# Minibinder changes against a Bacillales sigma-70 factor

The target is the DNA-directed RNA polymerase sigma-70 factor from Bacillales.

Target sequence: MKEKQDAELMRLVNEKHSHALEELYDRYIKLVYGFVMKFCNGNEDKAKEIIQLVFLRLWTTNSLYDPNQGSFVNWLLTITRNICIDYHRKEKRHTQQHQEEHEEIADPANEIEQRVNTSNIAEAKNKLPTAQRKLIDLLYWKGYSLSEIAKLEQEPLGTIKSRLHQALKGLRKHLKLEDIK

Starting binder sequence: MSEEQEEFKLELEAAELQFDLLVPEDDVSEKVKKVRKLFEKLFKIVETDLEEAKELFDELEDLMAEVAKNR

Backbone model:
Amino acid sequence: MKEKQDAELMRLVNEKHSHALEELYDRYIKLVYGFVMKFCNGNEDKAKEIIQLVFLRLWTTNSLYDPNQGSFVNWLLTITRNICIDYHRKEKRHTQQHQEEHEEIADPANEIEQRVNTSNIAEAKNKLPTAQRKLIDLLYWKGYSLSEIAKLEQEPLGTIKSRLHQALKGLRKHLKLEDIK
Amino acid sequence: MSEEQEEFKLELEAAELQFDLLVPEDDVSEKVKKVRKLFEKLFKIVETDLEEAKELFDELEDLMAEVAKNR
């Protein structure tokens, strides 16, 4: 995995090879964390939620990265930016929803799908065994690599990677993700 | 400032942050200079002419994609 190009890793992620997502995470977690923390003005709880959504989006997306459109870093930052904006819009809608209910606007399909995805992630995560749930939370806390988590938990890196593999399988099973394309 | 203007300004700020992360500060290429000049103009007009700002942002995104292709 370490010698593979980003485009090949992302193709493997689309094919649901969890080791490819592990490698992309290790390469890019510091970059994604830096962007999201700046967007959130240092709000760590908000940033943690957004970062989880970013890597879950990579795991669940049917979109292929196209090297002819630019670098993988730029593609990943575009996805990260869009998730940050979408998160902000949902946060704002919850605050102002009562004032606009008279105007109908509901995009019911989009809003329901987005609410279900957010609720499904929390619900699916809660269905995981405790060790797997703890690992998911640690991955998205302060931008730790898998090696750093292994040292923090005092466990072999291979054990952490195996636990992540099982966690991702569990999340996919419990999210009821439909292959939209 | 309207809600639509505030959301668009947030999109501009996020796009500029992305560009800053992609492109080194010492890159003085003509296309990079044009992108930064367009950001300056966009931040000036977002409050007064949102429709022109949206059109200019589409042009800016195309230029940013061209710059990203070489990075």
């Amino acid at each position: 995995m370490k010698e593979k190009q980003d485009a090949e890793l992302m193709r493997l992620v689309n094919e649901k090879h969890s080791h490819a997502l592990e490698e992309l995470y290790d390469r890019y977690i510091k970059l994604v964390y830096g962007f999201v923390m700046k967007f959130c003005n240092g709000n760590e709880d908000k940033a943690k939620e957004i970062i989880q959504l970013v890597f879950l989006r990579l795991w669940t997306t049917n979109s292929l990265y196209d090297p002819n459109q630019g670098s993988f870093v730029n593609w990943l930052l575009t996805i990260t930016r869009n998730i940050c904006i979408d998160y902000h819009r949902k946060e704002k809608r919850h605050t102002q929803q009562h004032q606009e209910e008279h105007e109908e606007i509901a995009d019911p399909a989009n809003e329901i799908e987005q609410r279900v995805n957010t609720s499904n992630i929390a619900e699916a995560k809660n269905k995981l065994p405790t060790a797997q749930r703890k690992l998911i939370d640690l991955l998205y806390w302060k931008g730790y690599s898998l090696s750093e988590i292994a040292k923090l938990e005092q466990e072999p890196l291979g054990t952490i990677k195996s636990r992540l593999h099982q966690a991702l399988k569990g999340l996919r099973k419990h999210l009821k993700l439909e292959d939209i394309k | 400032m309207s809600e639509e203007q505030e959301e668009f300004k947030l999109e501009l700020e996020a796009a500029e942050l992305q560009f800053d992360l992609l492109v080194p500060e010492d890159d003085v290429s003509e296309k990079v200079k044009k992108v930064r000049k367009l950001f300056e103009k966009l931040f000036k007009i977002v409050e007064t002419d949102l429709e022109e700002a949206k059109e200019l942002f589409d042009e800016l995104e195309d230029l940013m994609a061209e710059v990203a292709k070489n990075r």

All structures and binding outcomes here are computed, not measured.

## Mutant 1: Arg71

With glutamine in place of Arg71, the binder's last residue, the mutant ranks level with the starting design, which remains the incumbent. The arginine only grazes the target's Ser71, and glutamine finds no lasting partner. The binder's Lys69 picks up packing against the target's Gln69, to no evident benefit.

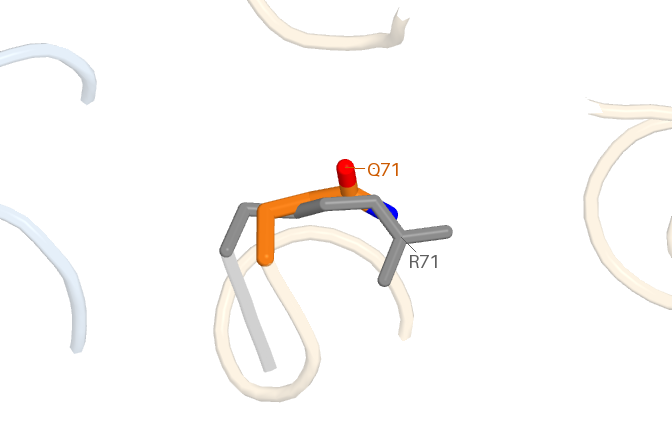
Glutamine in place of Arg71, with the old side chain gray and the new one orange; target residues are blue in close-ups, though none is near enough to appear here. In every panel, a dashed line is a polar contact in that particular model; the text goes by what most predictions agree on, which may be fewer bonds.

## Mutant 2: Gln18

Tryptophan in place of Gln18, on the binder's first helix, is predicted to impair binding severely. The glutamine hydrogen-bonds to the target's Asn74 (including its backbone), Thr78 and Arg81, and packs against Leu77. The mutant cannot be placed reliably on the target. A bulky indole probably cannot reproduce the bonds of a slim amide that both donates and accepts them.

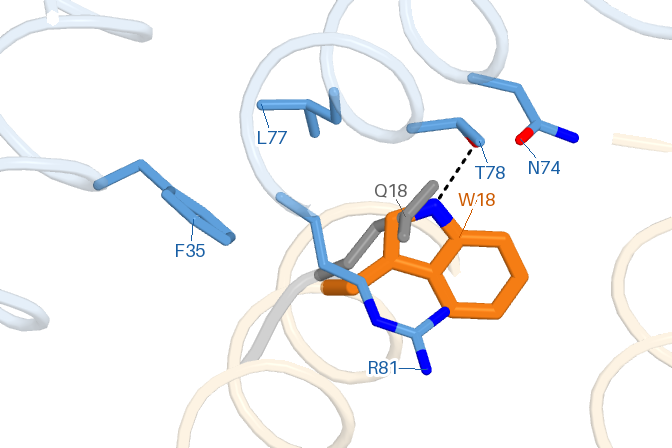
Tryptophan in place of Gln18, with the target's Phe35, Asn74, Leu77, Thr78 and Arg81.

## Mutant 3: Gln18

Arginine in place of Gln18 ranks lower than the incumbent. Glutamine's bonds to the target's Asn74, Thr78 and Arg81 give way to an uncertain binding mode. Arginine is polar, but it is longer, its side chain only donates hydrogen bonds, and it would bring positive charge close to the target's Arg81. Polarity alone seems insufficient here.

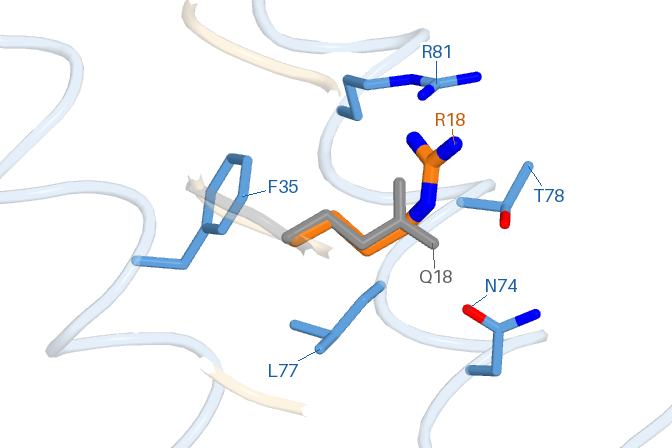
Arginine in place of Gln18, overlaid on the earlier design's pose, with the target's Asn74, Leu77, Thr78 and Arg81.

## Mutant 4: Glu6

Leucine in place of Glu6, early in the first helix, ranks far lower. The glutamate forms a salt bridge with the target's Lys92, which leucine cannot do, and the mutant has no dependable modelled pose. The charge pair may help position this end of the helix.

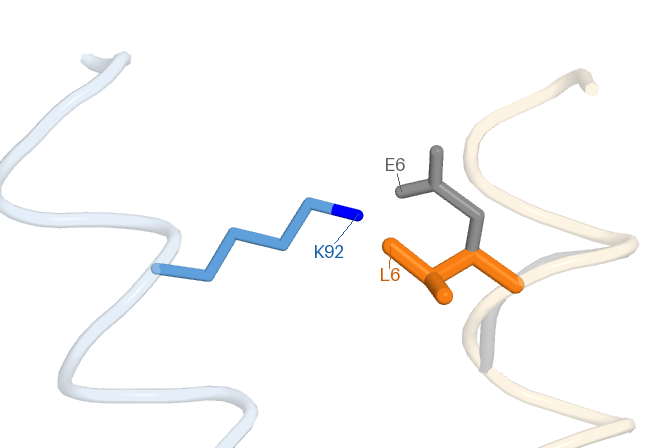
Leucine in place of Glu6, overlaid on the earlier design's pose, with the target's Lys92.

## Mutant 5: Leu10

Isoleucine in place of Leu10 is predicted to improve binding, and this mutant becomes the incumbent. From the first helix, leucine packs against the target's Phe39, Ile85 and His88; isoleucine keeps Phe39 and His88 but leaves Ile85. Branching nearer the backbone may suit this surface better, though the contacts alone do not explain the gain.

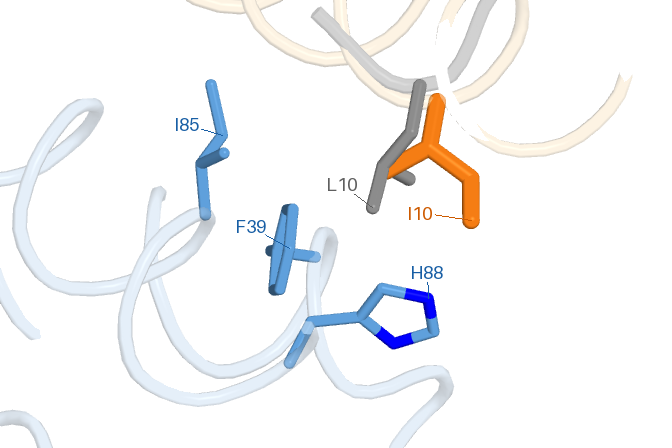
Isoleucine in place of Leu10, with the target's Phe39, Ile85 and His88.

## Mutant 6: Glu61

Putting tryptophan in place of Glu61, on the third helix, is predicted to impair binding greatly. A salt bridge with the target's Arg81 becomes simple packing against that residue, and the binder's Glu3 loses its packing on the target's Lys92 and its hydrogen bond to Gln96. These distant losses suggest that the large ring shifts how the binder sits.

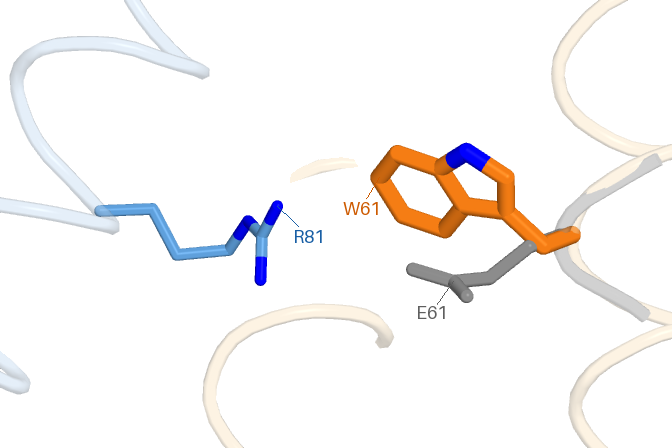
Tryptophan in place of Glu61, with the target's Arg81.

## Mutant 7: Ala68

The mutant with tyrosine in place of Ala68, late in the third helix, ranks lower. Both residues pack against the target's Asn74, and the binder's Leu22 even gains contact with the target's Val73 and Leu77. The contacts offer no clear cause, though the ring might crowd Asn74, a partner of the binder's Gln18.

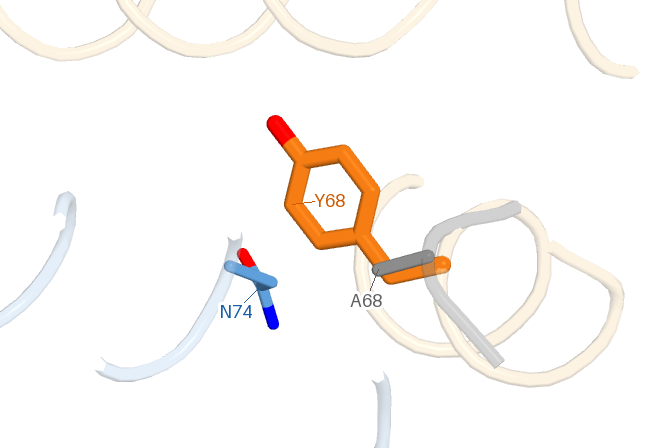
Tyrosine in place of Ala68, with the target's Asn74.

## Mutant 8: Arg71

Leucine in place of Arg71 leaves predicted binding essentially unchanged, so the incumbent stays. In the incumbent, this terminal residue makes a backbone hydrogen bond to the target's Ser71, while leucine has no steady contact. As with glutamine, the side chain here appears to matter little.

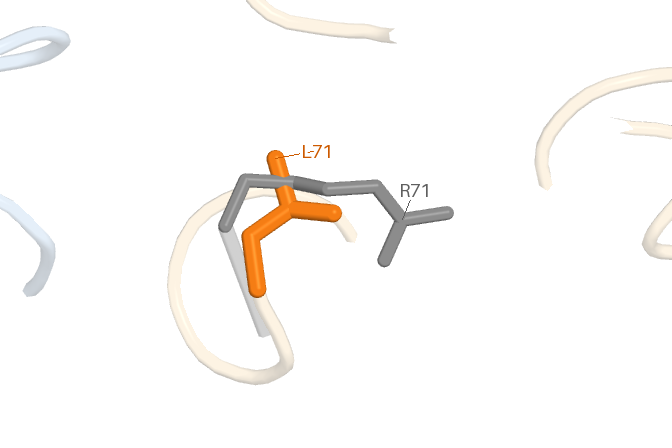
Leucine in place of Arg71, with no target residue near enough to draw.

## Mutant 9: Leu21

With isoleucine in place of Leu21, on the first helix, the ranking holds about even and the change is not kept. Leucine packs against the target's Leu31, Phe35 and Leu77. Isoleucine misses Leu31 but still covers Phe35 and Leu77, which is apparently enough for this hydrophobic patch.

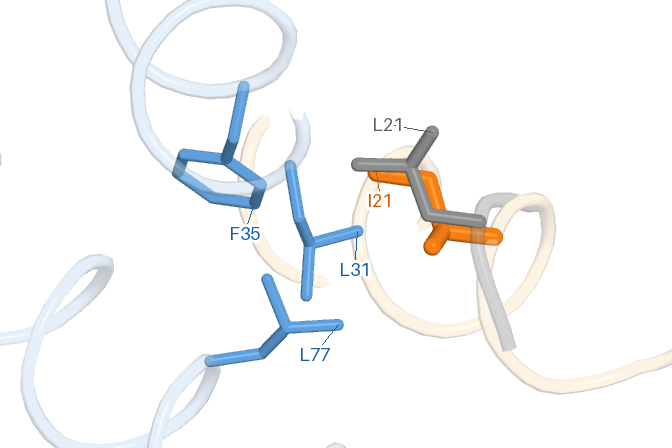
Isoleucine in place of Leu21, with the target's Leu31, Phe35 and Leu77.

## Mutant 10: Gln18

Threonine in place of Gln18 ranks far below the incumbent. No trustworthy pose emerges to replace the one in which glutamine bonds to the target's Asn74, Thr78 and Arg81. Threonine's hydroxyl can both donate and accept hydrogen bonds, but it probably sits too near the backbone to reach these partners.

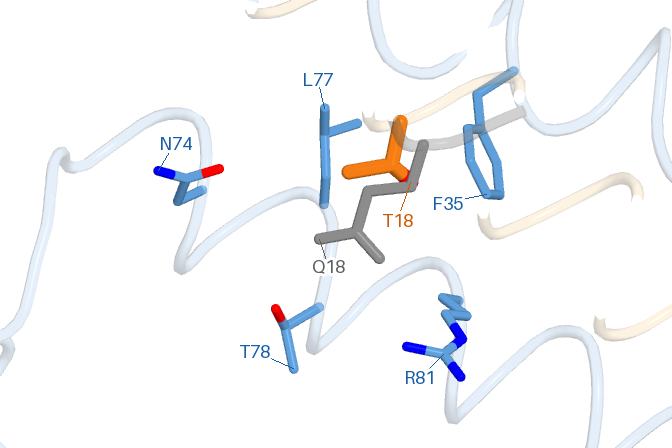
Threonine in place of Gln18, with the target's Asn74, Leu77, Thr78 and Arg81.

## Mutant 11: Ala15

Leucine in place of Ala15, on the first helix, ranks higher and joins Ile10 in the new incumbent. Alanine only brushes the target's Arg81, whereas leucine packs against it, plausibly using the nonpolar stretch of the arginine side chain. The binder's Glu61 loses its salt bridge to that arginine. The bridge is thus dispensable in this design, which suggests that its loss was not the whole problem with tryptophan at position 61.

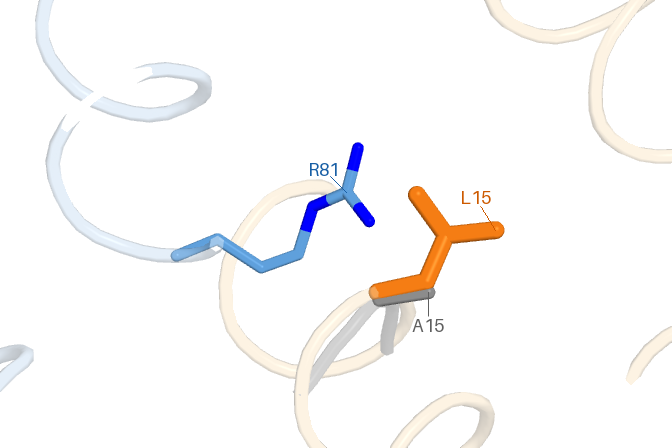
Leucine in place of Ala15, with the target's Arg81.

## Mutant 12: Glu7

Aspartate in place of Glu7, on the first helix, makes no appreciable difference to predicted binding, and the incumbent stands. Glutamate forms salt bridges with the target's Arg89 and Lys92; the shorter aspartate keeps only the one to Lys92. Retaining the negative charge near these basic residues may be sufficient.

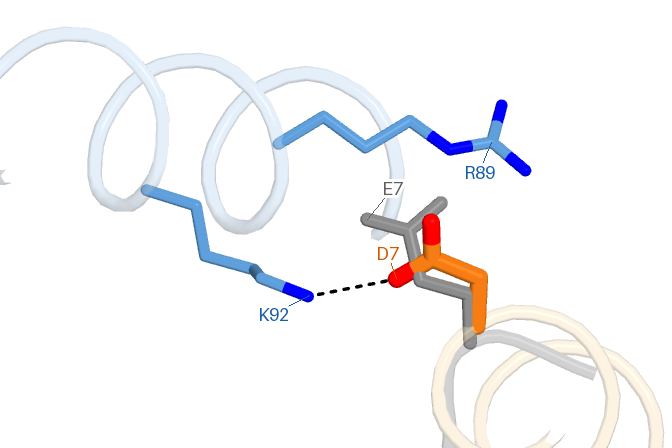
Aspartate in place of Glu7, with the target's Arg89 and Lys92.

## Mutant 13: Leu17

The change to isoleucine in place of Leu17, on the first helix, is predicted to improve binding and is carried forward. Leucine packs against the target's Phe35 and Lys38, and isoleucine adds Phe39. The binder's Ala14 also gains contact with the target's Ile85, and its Leu22 with the target's Leu77, while its Glu3 loses a salt bridge to the target's Lys92. Closer hydrophobic packing along the helix likely outweighs that loss.

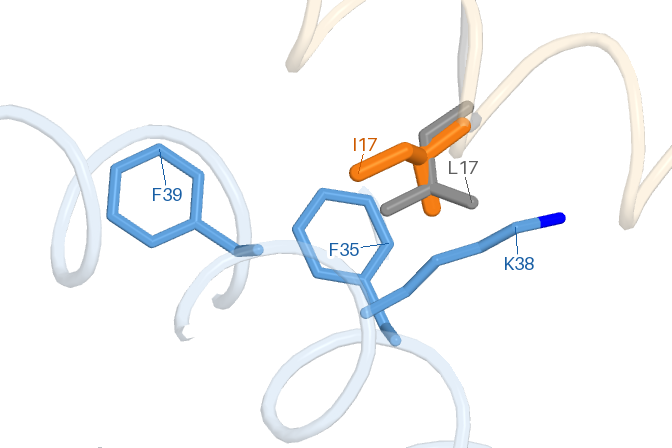
Isoleucine in place of Leu17, with the target's Phe35, Lys38 and Phe39.

## Mutant 14: Gln18

Isoleucine in place of Gln18 is predicted to impair binding sharply. Its side chain cannot make glutamine's hydrogen bonds to the target's Asn74, Thr78 and Arg81, and the modelled complex is unreliable. Larger, charged, shorter and nonpolar replacements all rank lower, suggesting that the site needs both the reach and the amide of glutamine.

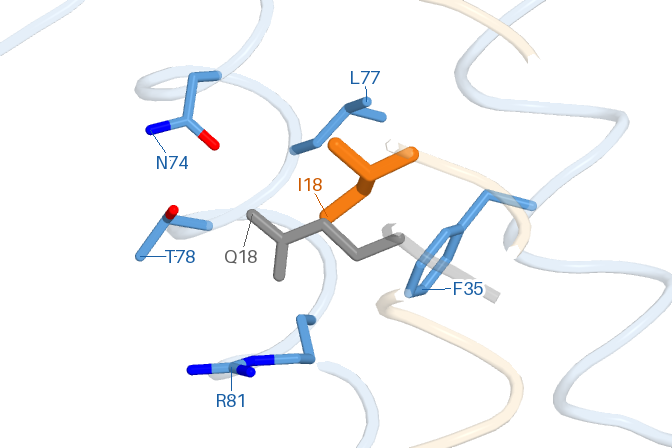
Isoleucine in place of Gln18, with the target's Asn74, Leu77, Thr78 and Arg81.

## Mutant 15: Asp20

Glutamate in place of Asp20, on the first helix, ranks on a par with the incumbent and is not adopted. Aspartate scarcely reaches the target's Lys38, while the longer glutamate forms a salt bridge with it. Meanwhile the binder's Arg71 loses its backbone hydrogen bond to the target's Ser71. The two effects may cancel, or both may be minor.

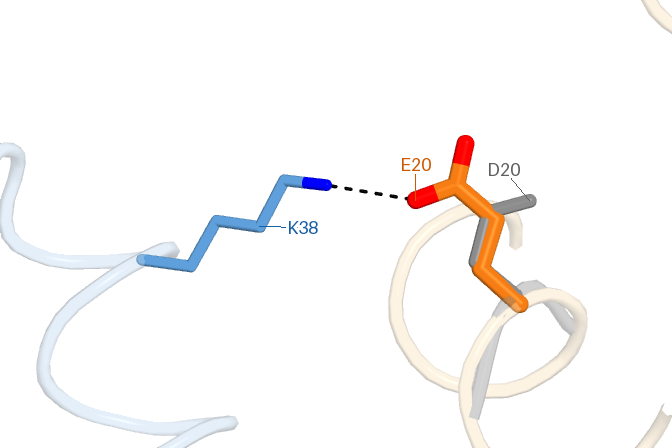
Glutamate in place of Asp20, with the target's Lys38.

## Mutant 16: Glu52

With lysine in place of Glu52, on the third helix, predicted binding is much the same, and the incumbent is retained. Neither residue makes a persistent contact with the target, which probably explains why reversing the charge has so little effect.

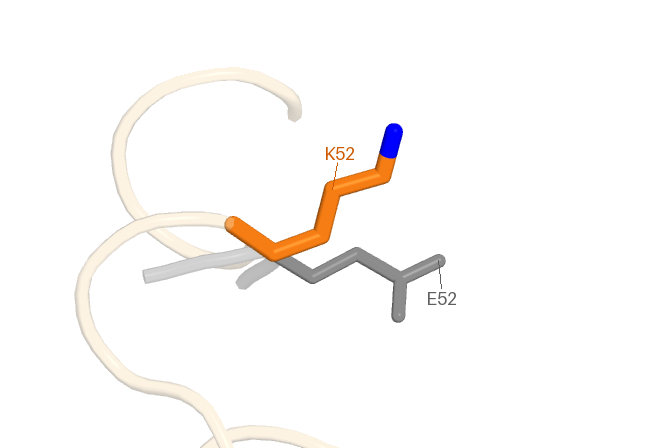
Lysine in place of Glu52, with no target residue close enough to show.

## Mutant 17: Glu7

Aspartate in place of Glu7, now in the design carrying Ile17, again ranks about level and is not kept. This time glutamate's salt bridges to the target's Arg89 and Lys92 both fade to glancing contacts, and the binder's Leu22 loses its packing against the target's Leu77. Direct pairing from position 7 seems optional, at least while the residue stays acidic.

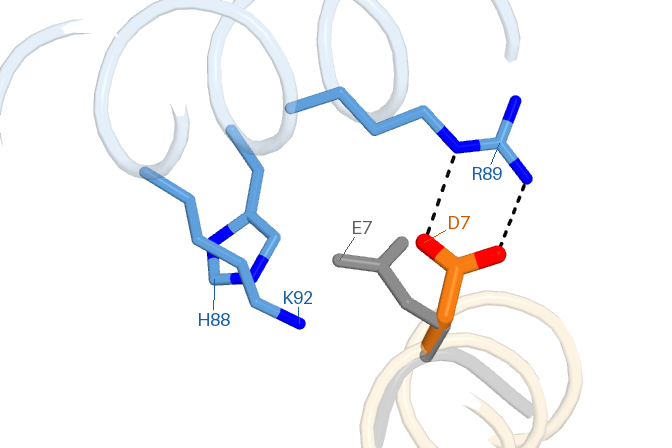
Aspartate in place of Glu7, with the target's His88, Arg89 and Lys92.

## Mutant 18: Ala14

Tryptophan in place of Ala14, midway along the first helix, ranks much lower. Alanine nestles against the target's Phe39, Arg81 and Ile85, whereas the mutant yields no convincing pose. A methyl group that already touches these residues probably leaves no room for an indole.

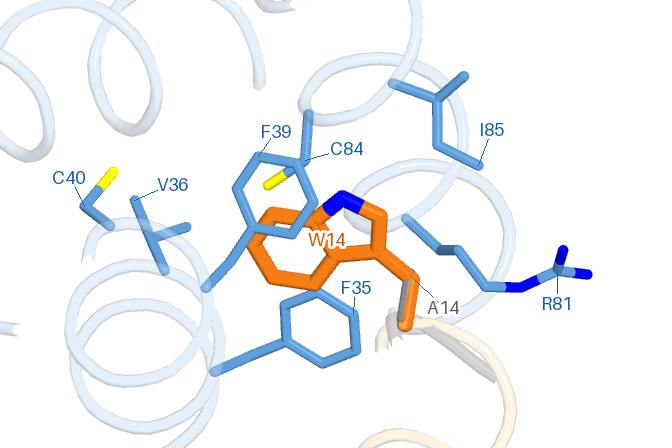
Tryptophan in place of Ala14, overlaid on the earlier design's pose, with target residues including Phe39, Arg81 and Ile85.

## The final design

The best design is mutant 13, with isoleucine in place of Leu10, leucine in place of Ala15 and isoleucine in place of Leu17. It ranks far higher than the starting design, and its interface is predicted with confidence.

Final binder sequence: MSEEQEEFKIELEALEIQFDLLVPEDDVSEKVKKVRKLFEKLFKIVETDLEEAKELFDELEDLMAEVAKNR

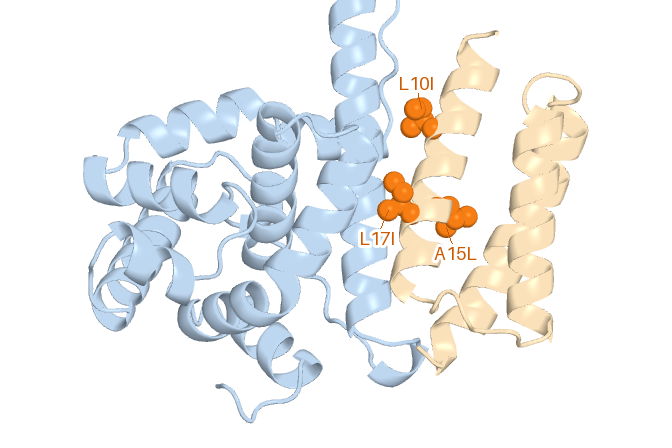
The final complex, with the target pale blue, the binder pale orange and the side chains that differ from the start as orange spheres.

## What this target wants

The predictions favor a binder whose first helix carries most of the interface, anchored by Gln18 hydrogen-bonding to the target's Asn74, Thr78 and Arg81. Around that anchor they favor aliphatic side chains: Ile10 against the target's Phe39 and His88, Leu15 against Arg81, and Ile17 against Phe35, Lys38 and Phe39. Binder position 21 accepts leucine or isoleucine against the target's Phe35 and Leu77, and the binder's Leu22 packs on the target's Asn74 and Leu77.

Acidic residues suit the start of the helix. The binder's Glu6 pairs with the target's Lys92 and its Glu11 with the target's Arg89, while position 7 takes glutamate or aspartate. Binder positions 20, 52 and 71 tolerate the changes tried.

The predictions argue against replacing Gln18, making position 6 hydrophobic, or putting large aromatic rings at binder positions 14, 61 and 68; alanine is the favored residue tried at 14 and 68. The computed gains come from modest changes in aliphatic shape and size, with Gln18 and Glu6 left intact.